Engineer: This site presents an exposed strand edge among greasy and charged side chains, so a binder has to replace the water around polar groups while fitting against nonpolar ones. The target is the acyl-ACP thioesterase N-terminal hotdog domain-containing protein from Gilvibacter.

Target sequence: MKPQVFEFTVTVASEHIDAQNHVNNLVYLEWCLEAAEKHWSRNATNQLLNEYVWFVLKHEIQYKAQAVLGDQLCLKTWVSSNAGVRSERQYEIYNQNSGKLLVQAKTLWCLLRADSKKPTAIPEEICNLFVDE

The starting minibinder, 64 residues long: MLVIEFFSFLDEKGKLKYAVRIEDDNGSYQRELSKEEAKRKFKRFGFPFYESEEEFIDFIENLR

Structure prediction before any mutation:
């Protein structure tokens, strides 16, 4: 069993740029969160989407290089481990044109029941959504 | 390296408070947040935000 890698691309637009003409550091984190949401919603059944929600417990992010307006970025994300109520997700963001690694990040996620908002142990069914045979 | 953690806690009187902890290569720093700022920031970055002490206590009791 190996982690399933989810990929998507974004194009850097003017709304992402700070006063220094580089992508705002927190925008990278927002893209990571978007990737995690897309990966979950693509793989989960409607029943799972209605029964469970995810909240963040911690972000760790390393900025390796910067991106500028018009850059095409490739973001990769995968679940690296699950333990109890917690799931660790990793991210890498590359500049598509240069191949350069821009960002490495980790998020510690917590699974909750949607109705009670209480943390719950991650069912094997959910763990299996993020692995390839 | 930047580590960002938004969190809730109870003060000595049992009142719900909010904070952010940031760790980077230069050290660690922690700052209390107003309820209004915490509500915006927690949601923006995916962290759980609870308005009542009861809801928060239920969360931490099930976080094992």
């Amino acid at each position: 069993m190996k982690p399933q890698v989810f990929e998507f691309t974004v194009t850097v637009a003017s709304e992402h740029i700070d006063a220094q003409n580089h992508v705002n550091n927190l925008v990278y984190l927002e893209w990571c969160l978007e990737a995690a949401e897309k990966h979950w919603s693509r793989n989960a059944t409607n029943q799972l989407l209605n029964e469970y929600v995810w909240f963040v417990l911690k972000h760790e992010i390393q900025y390796k290089a910067q991106a500028v307006l018009g850059d095409q970025l490739c973001l990769k994300t995968w679940v690296s481990s699950n333990a109890g109520v917690r799931s660790e997700r990793q991210y890498e963001i590359y500049n598509q044109n240069s191949g350069k690694l821009l960002v490495q990040a980790k998020t510690l996620w917590c699974l909750l029941r949607a109705d009670s908002k209480k943390p719950t142990a991650i069912p094997e069914e959910i763990c299996n959504l993020f692995v390839d045979e | 390296m930047l580590v960002i953690e938004f969190f809730s806690f109870l003060d000595e009187k049992g009142k719900l408070k909010y904070a952010v902890r940031i760790e980077d290569d230069n050290g660690s720093y922690q700052r209390e947040l107003s309820k209004e700022e915490a509500k915006r920031k927690f949601k923006r970055f995916g962290f759980p935000f609870y308005e009542s002490e009861e809801e928060f206590i239920d969360f931490i009791e099930n976080l094992r």

Analyst: Every structure and outcome here is a computed prediction, plausible but unconfirmed by measurement.

Engineer: The first mutant has V3E and F47Y. The binder's strand residue V3 touches target K58 and E60, and its loop residue F47 lies along target V56 through H59. Is this a stronger binder?

Analyst: No, it is predicted to be weaker, so the start remains our reference, the best design so far. E3 forms a salt bridge with K58 but sits near the like-charged E60, and Y47 loses K58. Either change could be responsible.

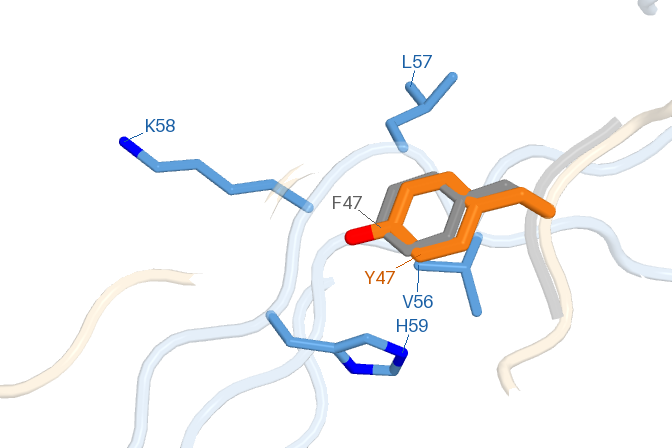
F47Y beside target V56 through H59, with the old side chain gray, the new one orange and target residues blue. The close-ups each come from a single predicted structure, whose polar contacts are dashed; the text goes by what most predictions agree on, which may be fewer bonds.

Engineer: F47L replaces that same ring, and R64A removes a terminal arginine that grazes target R86. Does the binder hold on any differently?

Analyst: Yes, its predicted hold weakens. L47 reaches only target V56, and A64 has no stable contact. Leucine probably cannot cover the strand as the ring does, though the two substitutions aren't separated.

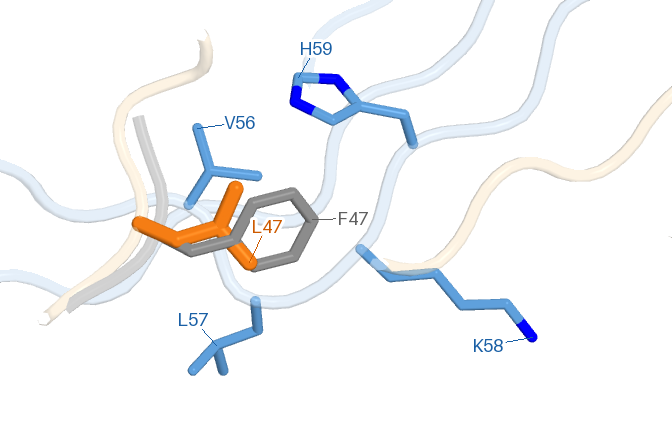
F47L beside target V56 through H59.

Engineer: The binder's loop residue P48 rests on target F55, and F59, in its second helix, on target L112 and P119. Would ordering P48Q with F59L give me a better binder?

Analyst: No, a worse one, by prediction. Q48 keeps F55, but L59 loses L112, and binder N62 and L63 also shed contacts. The smaller side chain may seat that helix less well.

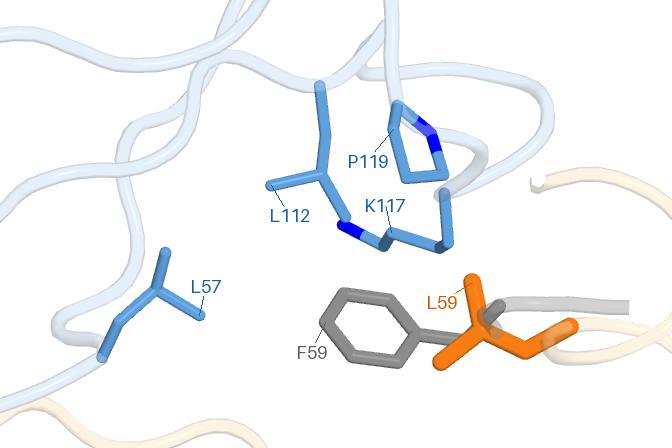
F59L near target L57, L112 and P119.

Engineer: Binder L2 pairs its backbone with target I61 and leans on I61 and Y63. R44, in the first helix, forms a salt bridge with target E30. Would you keep L2A with R44P?

Analyst: Drop it; predicted binding suffers. A2 retains only the backbone hydrogen bond, and the salt bridge disappears. Both losses may matter, and proline could also strain the helix.

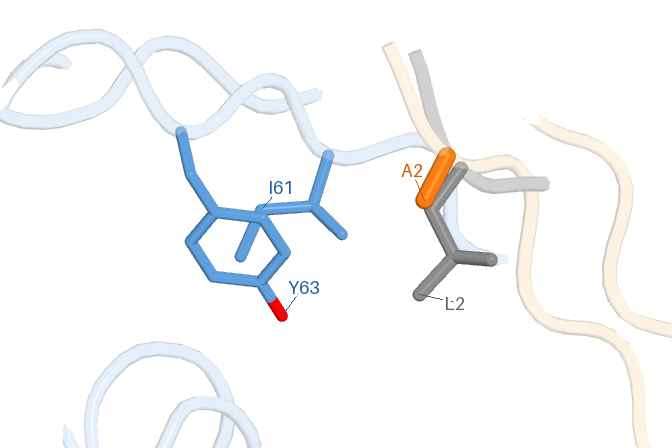
L2A beside target I61 and Y63.

Engineer: F59I changes the ring on target L112 and P119, and N62A trims a helix residue touching target K118 and P119. Better, worse or the same for binding?

Analyst: Worse, in the prediction. I59 shifts to target K117 and K118, while A62 keeps only P119. As with leucine at 59, losing L112 is a plausible cost.

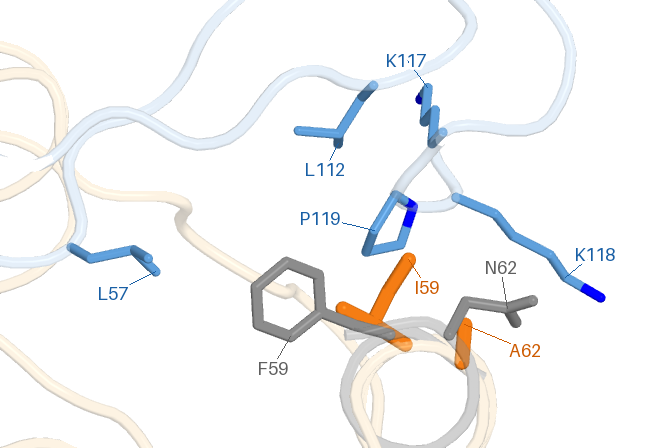
F59I and N62A near target L112, K117, K118 and P119.

Engineer: The binder's loop residue Y50 brushes target L112 and K117, and F59 sits against L112 and P119. Is a mutant with Y50L and F59Y stronger than the reference?

Analyst: Yes, it is predicted to be stronger, and both substitutions enter the reference. Y59 keeps the same partners, while L50 makes no lasting contact. The contacts don't explain the gain or show which substitution supplies it.

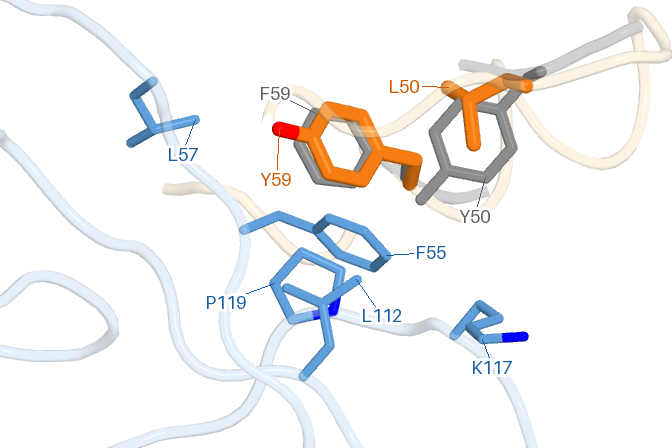
F59Y and Y50L near target L112, K117 and P119.

Engineer: In the binder's loop, G46 makes a backbone hydrogen bond with target V56, and P48 touches target F55. Does swapping in G46A and P48L change the hold?

Analyst: Yes, the predicted hold is far weaker, and neither residue can be placed reliably. Glycine allows backbone angles that other residues resist, and this loop may need them, though P48L could contribute.

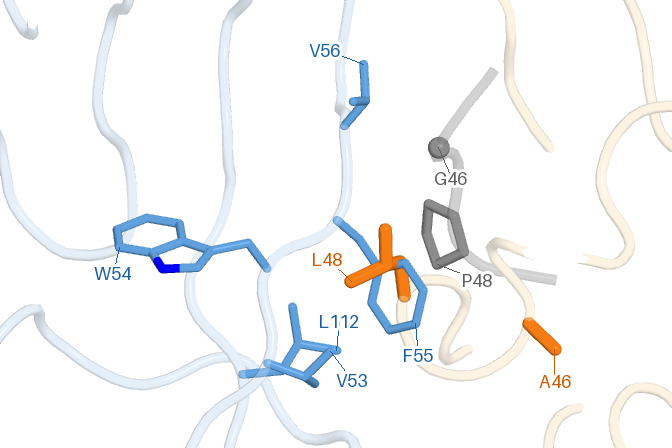
P48L and G46A, laid onto the earlier design's pose, near target F55 and V56.

Engineer: Binder V3 lies against target K58 and E60. Would ordering V3L get me a better binder?

Analyst: No, expect a far worse one. L3 keeps E60 but loses K58. Valine branches close to the backbone and favors strands, so it may fit here better than the longer leucine or glutamate.

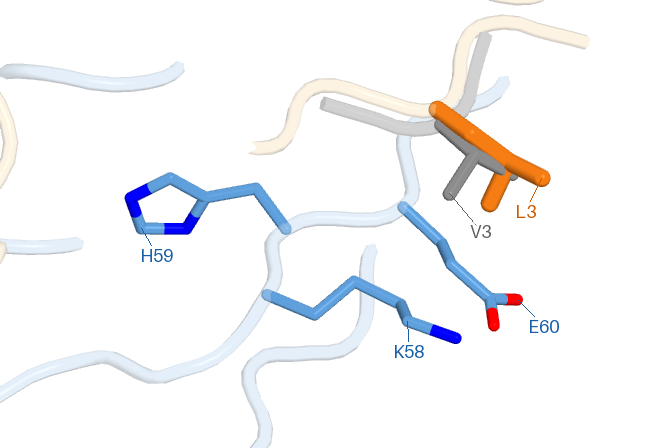
V3L beside target K58, H59 and E60.

Engineer: E5, on the same binder strand, only skims target L57 and K58. Keep E5D or drop it?

Analyst: Drop it; predicted binding suffers badly. D5 skims only L57, while binder M1 loses target Q62 and binder L63 loses L57. Aspartate's poor fit to strands may unsettle the binder, since the local contact change seems too small to explain this.

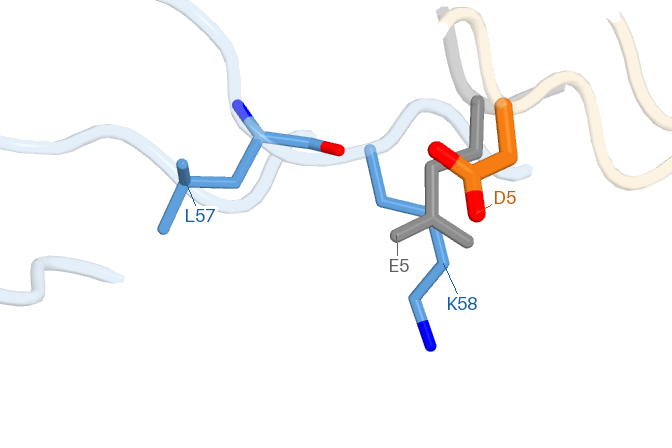
E5D near target L57 and K58.

Engineer: Binder F47 spans target V56 through H59. Is F47E better, worse or the same?

Analyst: Far worse for predicted binding, with no dependable placement. A charged carboxylate is probably costly to bury where a nonpolar ring fits.

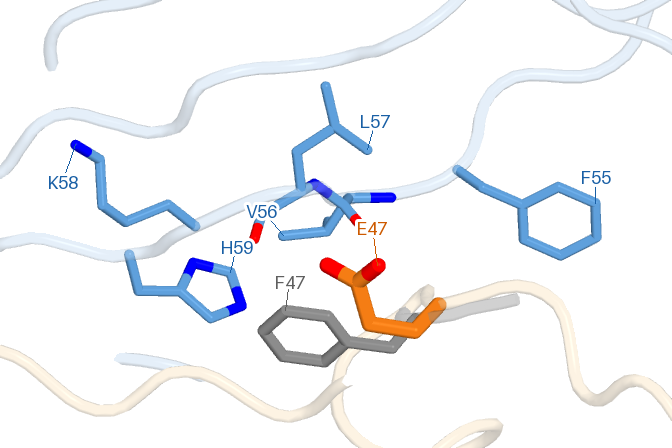
F47E, laid onto the earlier design's pose, beside target F55 through H59.

Engineer: Binder Y59 contacts target L112 and P119. Is Y59W a stronger binder?

Analyst: No, it is modelled as weaker. W59 keeps both and adds target L57, but binder L63 loses P119. The larger ring may crowd its neighbor in the helix.

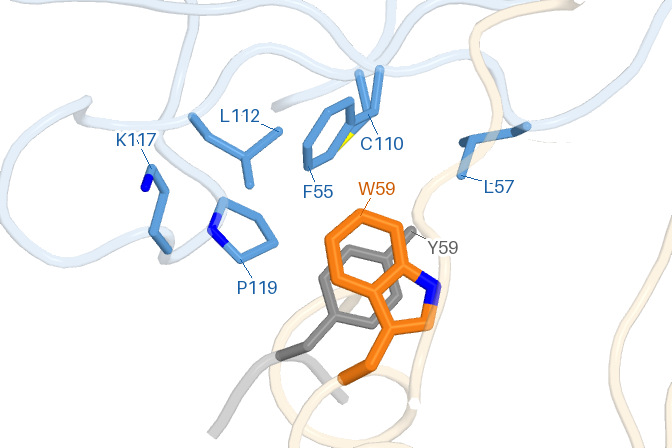
Y59W among target L57, L112 and P119.

Engineer: Binder L2 pairs with and rests on target I61, while F47 covers target V56 through H59. With L2M and F47I, does it hold on differently?

Analyst: Yes, it loses much of its predicted hold, and neither new residue has a trustworthy position. Losing the ring fits the other results at 47, but methionine's share is unknown.

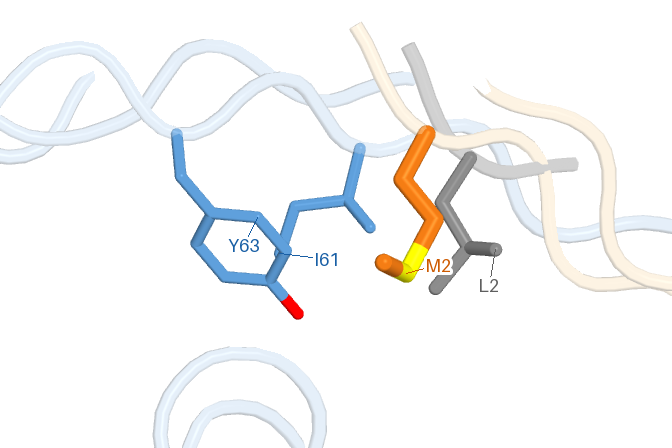
L2M beside target I61 and Y63.

Engineer: The binder's strand residue I4 makes a backbone hydrogen bond with target H59. Would I4V be a better binder to order?

Analyst: No, it is predicted to be worse. The hydrogen bond survives, so the contacts offer no explanation. Perhaps the shorter side chain fills space less well.

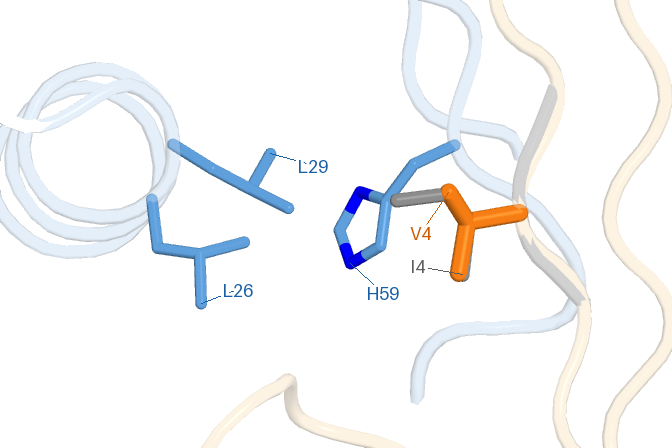
I4V near target L26, L29 and H59.

Engineer: L2D changes the leucine on target I61, and R44S the arginine paired with target E30. Would you keep this mutant?

Analyst: Drop it; computed binding falls sharply. D2 keeps its backbone bond but loses the packing, and S44 merely grazes target L33. As before, nonpolar contact and a salt bridge vanish together, and either could matter.

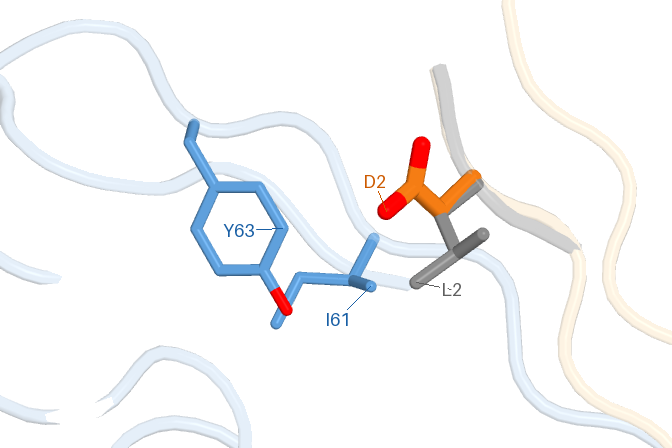
L2D beside target I61 and Y63.

Engineer: R44L replaces that partner of target E30, and F47Y adds a hydroxyl to the ring along target V56 through H59. How does binding compare with the reference?

Analyst: Far worse, as modelled. Y47 keeps those contacts and adds a hydrogen bond to the H59 backbone, but L44 cannot form the salt bridge. That loss, or the cost of burying a hydroxyl, may outweigh the new bond.

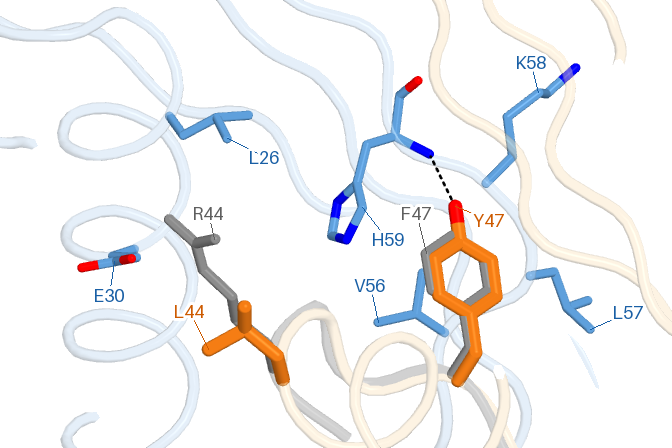
F47Y and R44L near target E30 and V56 through H59.

Engineer: Binder I4 bonds to the backbone of target H59, and P48 meets target F55. Is I4Q with P48I stronger?

Analyst: Yes, stronger by prediction, and it becomes the reference. Q4 and I48 keep those same contacts, while binder M1 loses target Q62. Isoleucine may suit the aromatic F55, but the contacts don't single out either substitution.

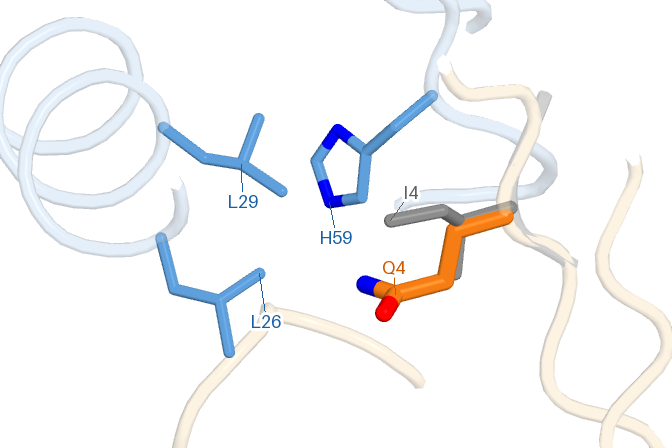
I4Q near target L26, L29 and H59.

Engineer: Binder G46 pairs with the backbone of target V56. Does G46M alone alter the hold?

Analyst: Yes, the predicted hold is much weaker, and the bound arrangement becomes uncertain. This isolates position 46 and suggests that the loop needs glycine's small size or backbone freedom.

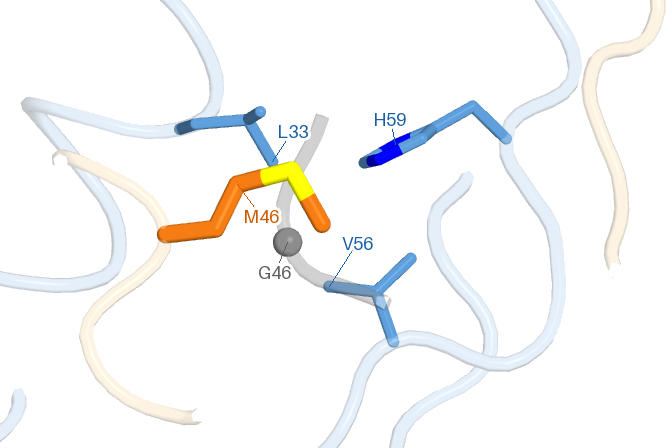
G46M near target L33, V56 and H59.

Engineer: Binder Q4 meets target H59 through its backbone. Would ordering Q4L give me a better binder?

Analyst: Yes, a better one is predicted, and L4 joins the reference. It keeps the hydrogen bond and also presses against H59. Leucine's shape probably brings nonpolar surface to that ring in a way that glutamine, isoleucine and valine don't.

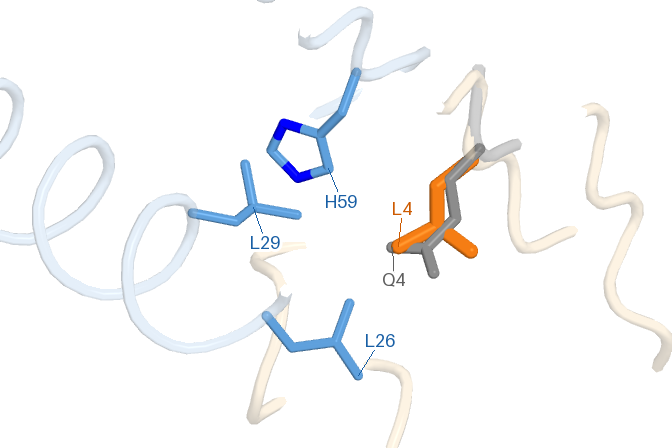
Q4L near target L26, L29 and H59.

Engineer: D58, in the binder's second helix, rests against target K118. Keep D58N or drop it?

Analyst: Either way; predicted binding is about the same, so the reference retains D58. N58 still touches K118, which suggests that this contact depends little on charge.

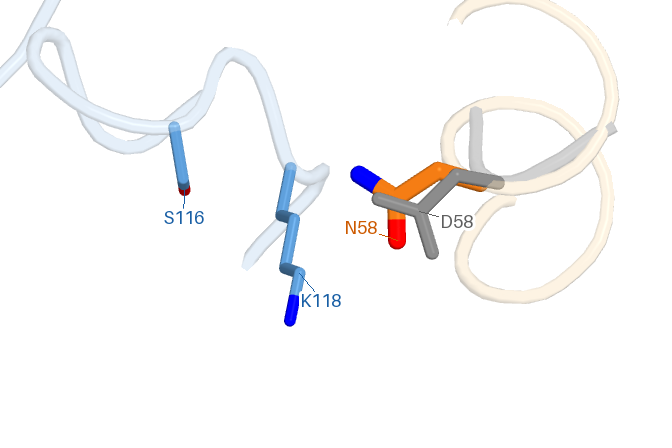
D58N beside target S116 and K118.

Engineer: Which design comes out best?

Analyst: The one carrying I4L, P48I, Y50L and F59Y. It is predicted to bind far better than the start, with a confidently modelled interface.

Its sequence: MLVLEFFSFLDEKGKLKYAVRIEDDNGSYQRELSKEEAKRKFKRFGFIFLESEEEFIDYIENLR

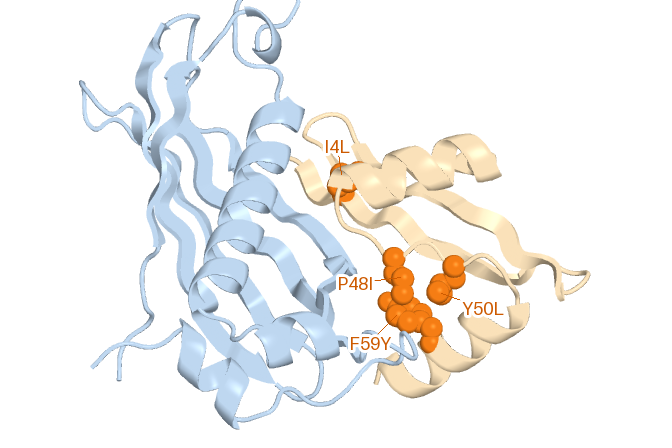
The final complex, with the target pale blue, the binder pale orange and side chains that differ from the start as orange spheres.

Engineer: What does this target want from a binder?

Analyst: The predictions favor backbone pairing along its exposed strand, from binder positions 2, 4 and 46 to target I61, H59 and V56. Around those bonds they favor leucine at 4, valine at 3, glutamate over aspartate at 5, glycine at 46 and phenylalanine at 47. Binder F45, on target L26 and L29, and binder L63, on target L57 and P119, also carry the interface, though neither is varied.

Leucine at 2, arginine at 44 facing target E30, isoleucine at 48 on target F55 and leucine at 50 have support only from paired substitutions. Position 59 appears to suit a medium-sized aromatic ring against target L112 and P119, while 58 tolerates losing its charge. The predictions argue against adding a side chain at 46, putting a charge or a nonaromatic residue at 47, lengthening 3, shortening 4 or enlarging 59 to tryptophan.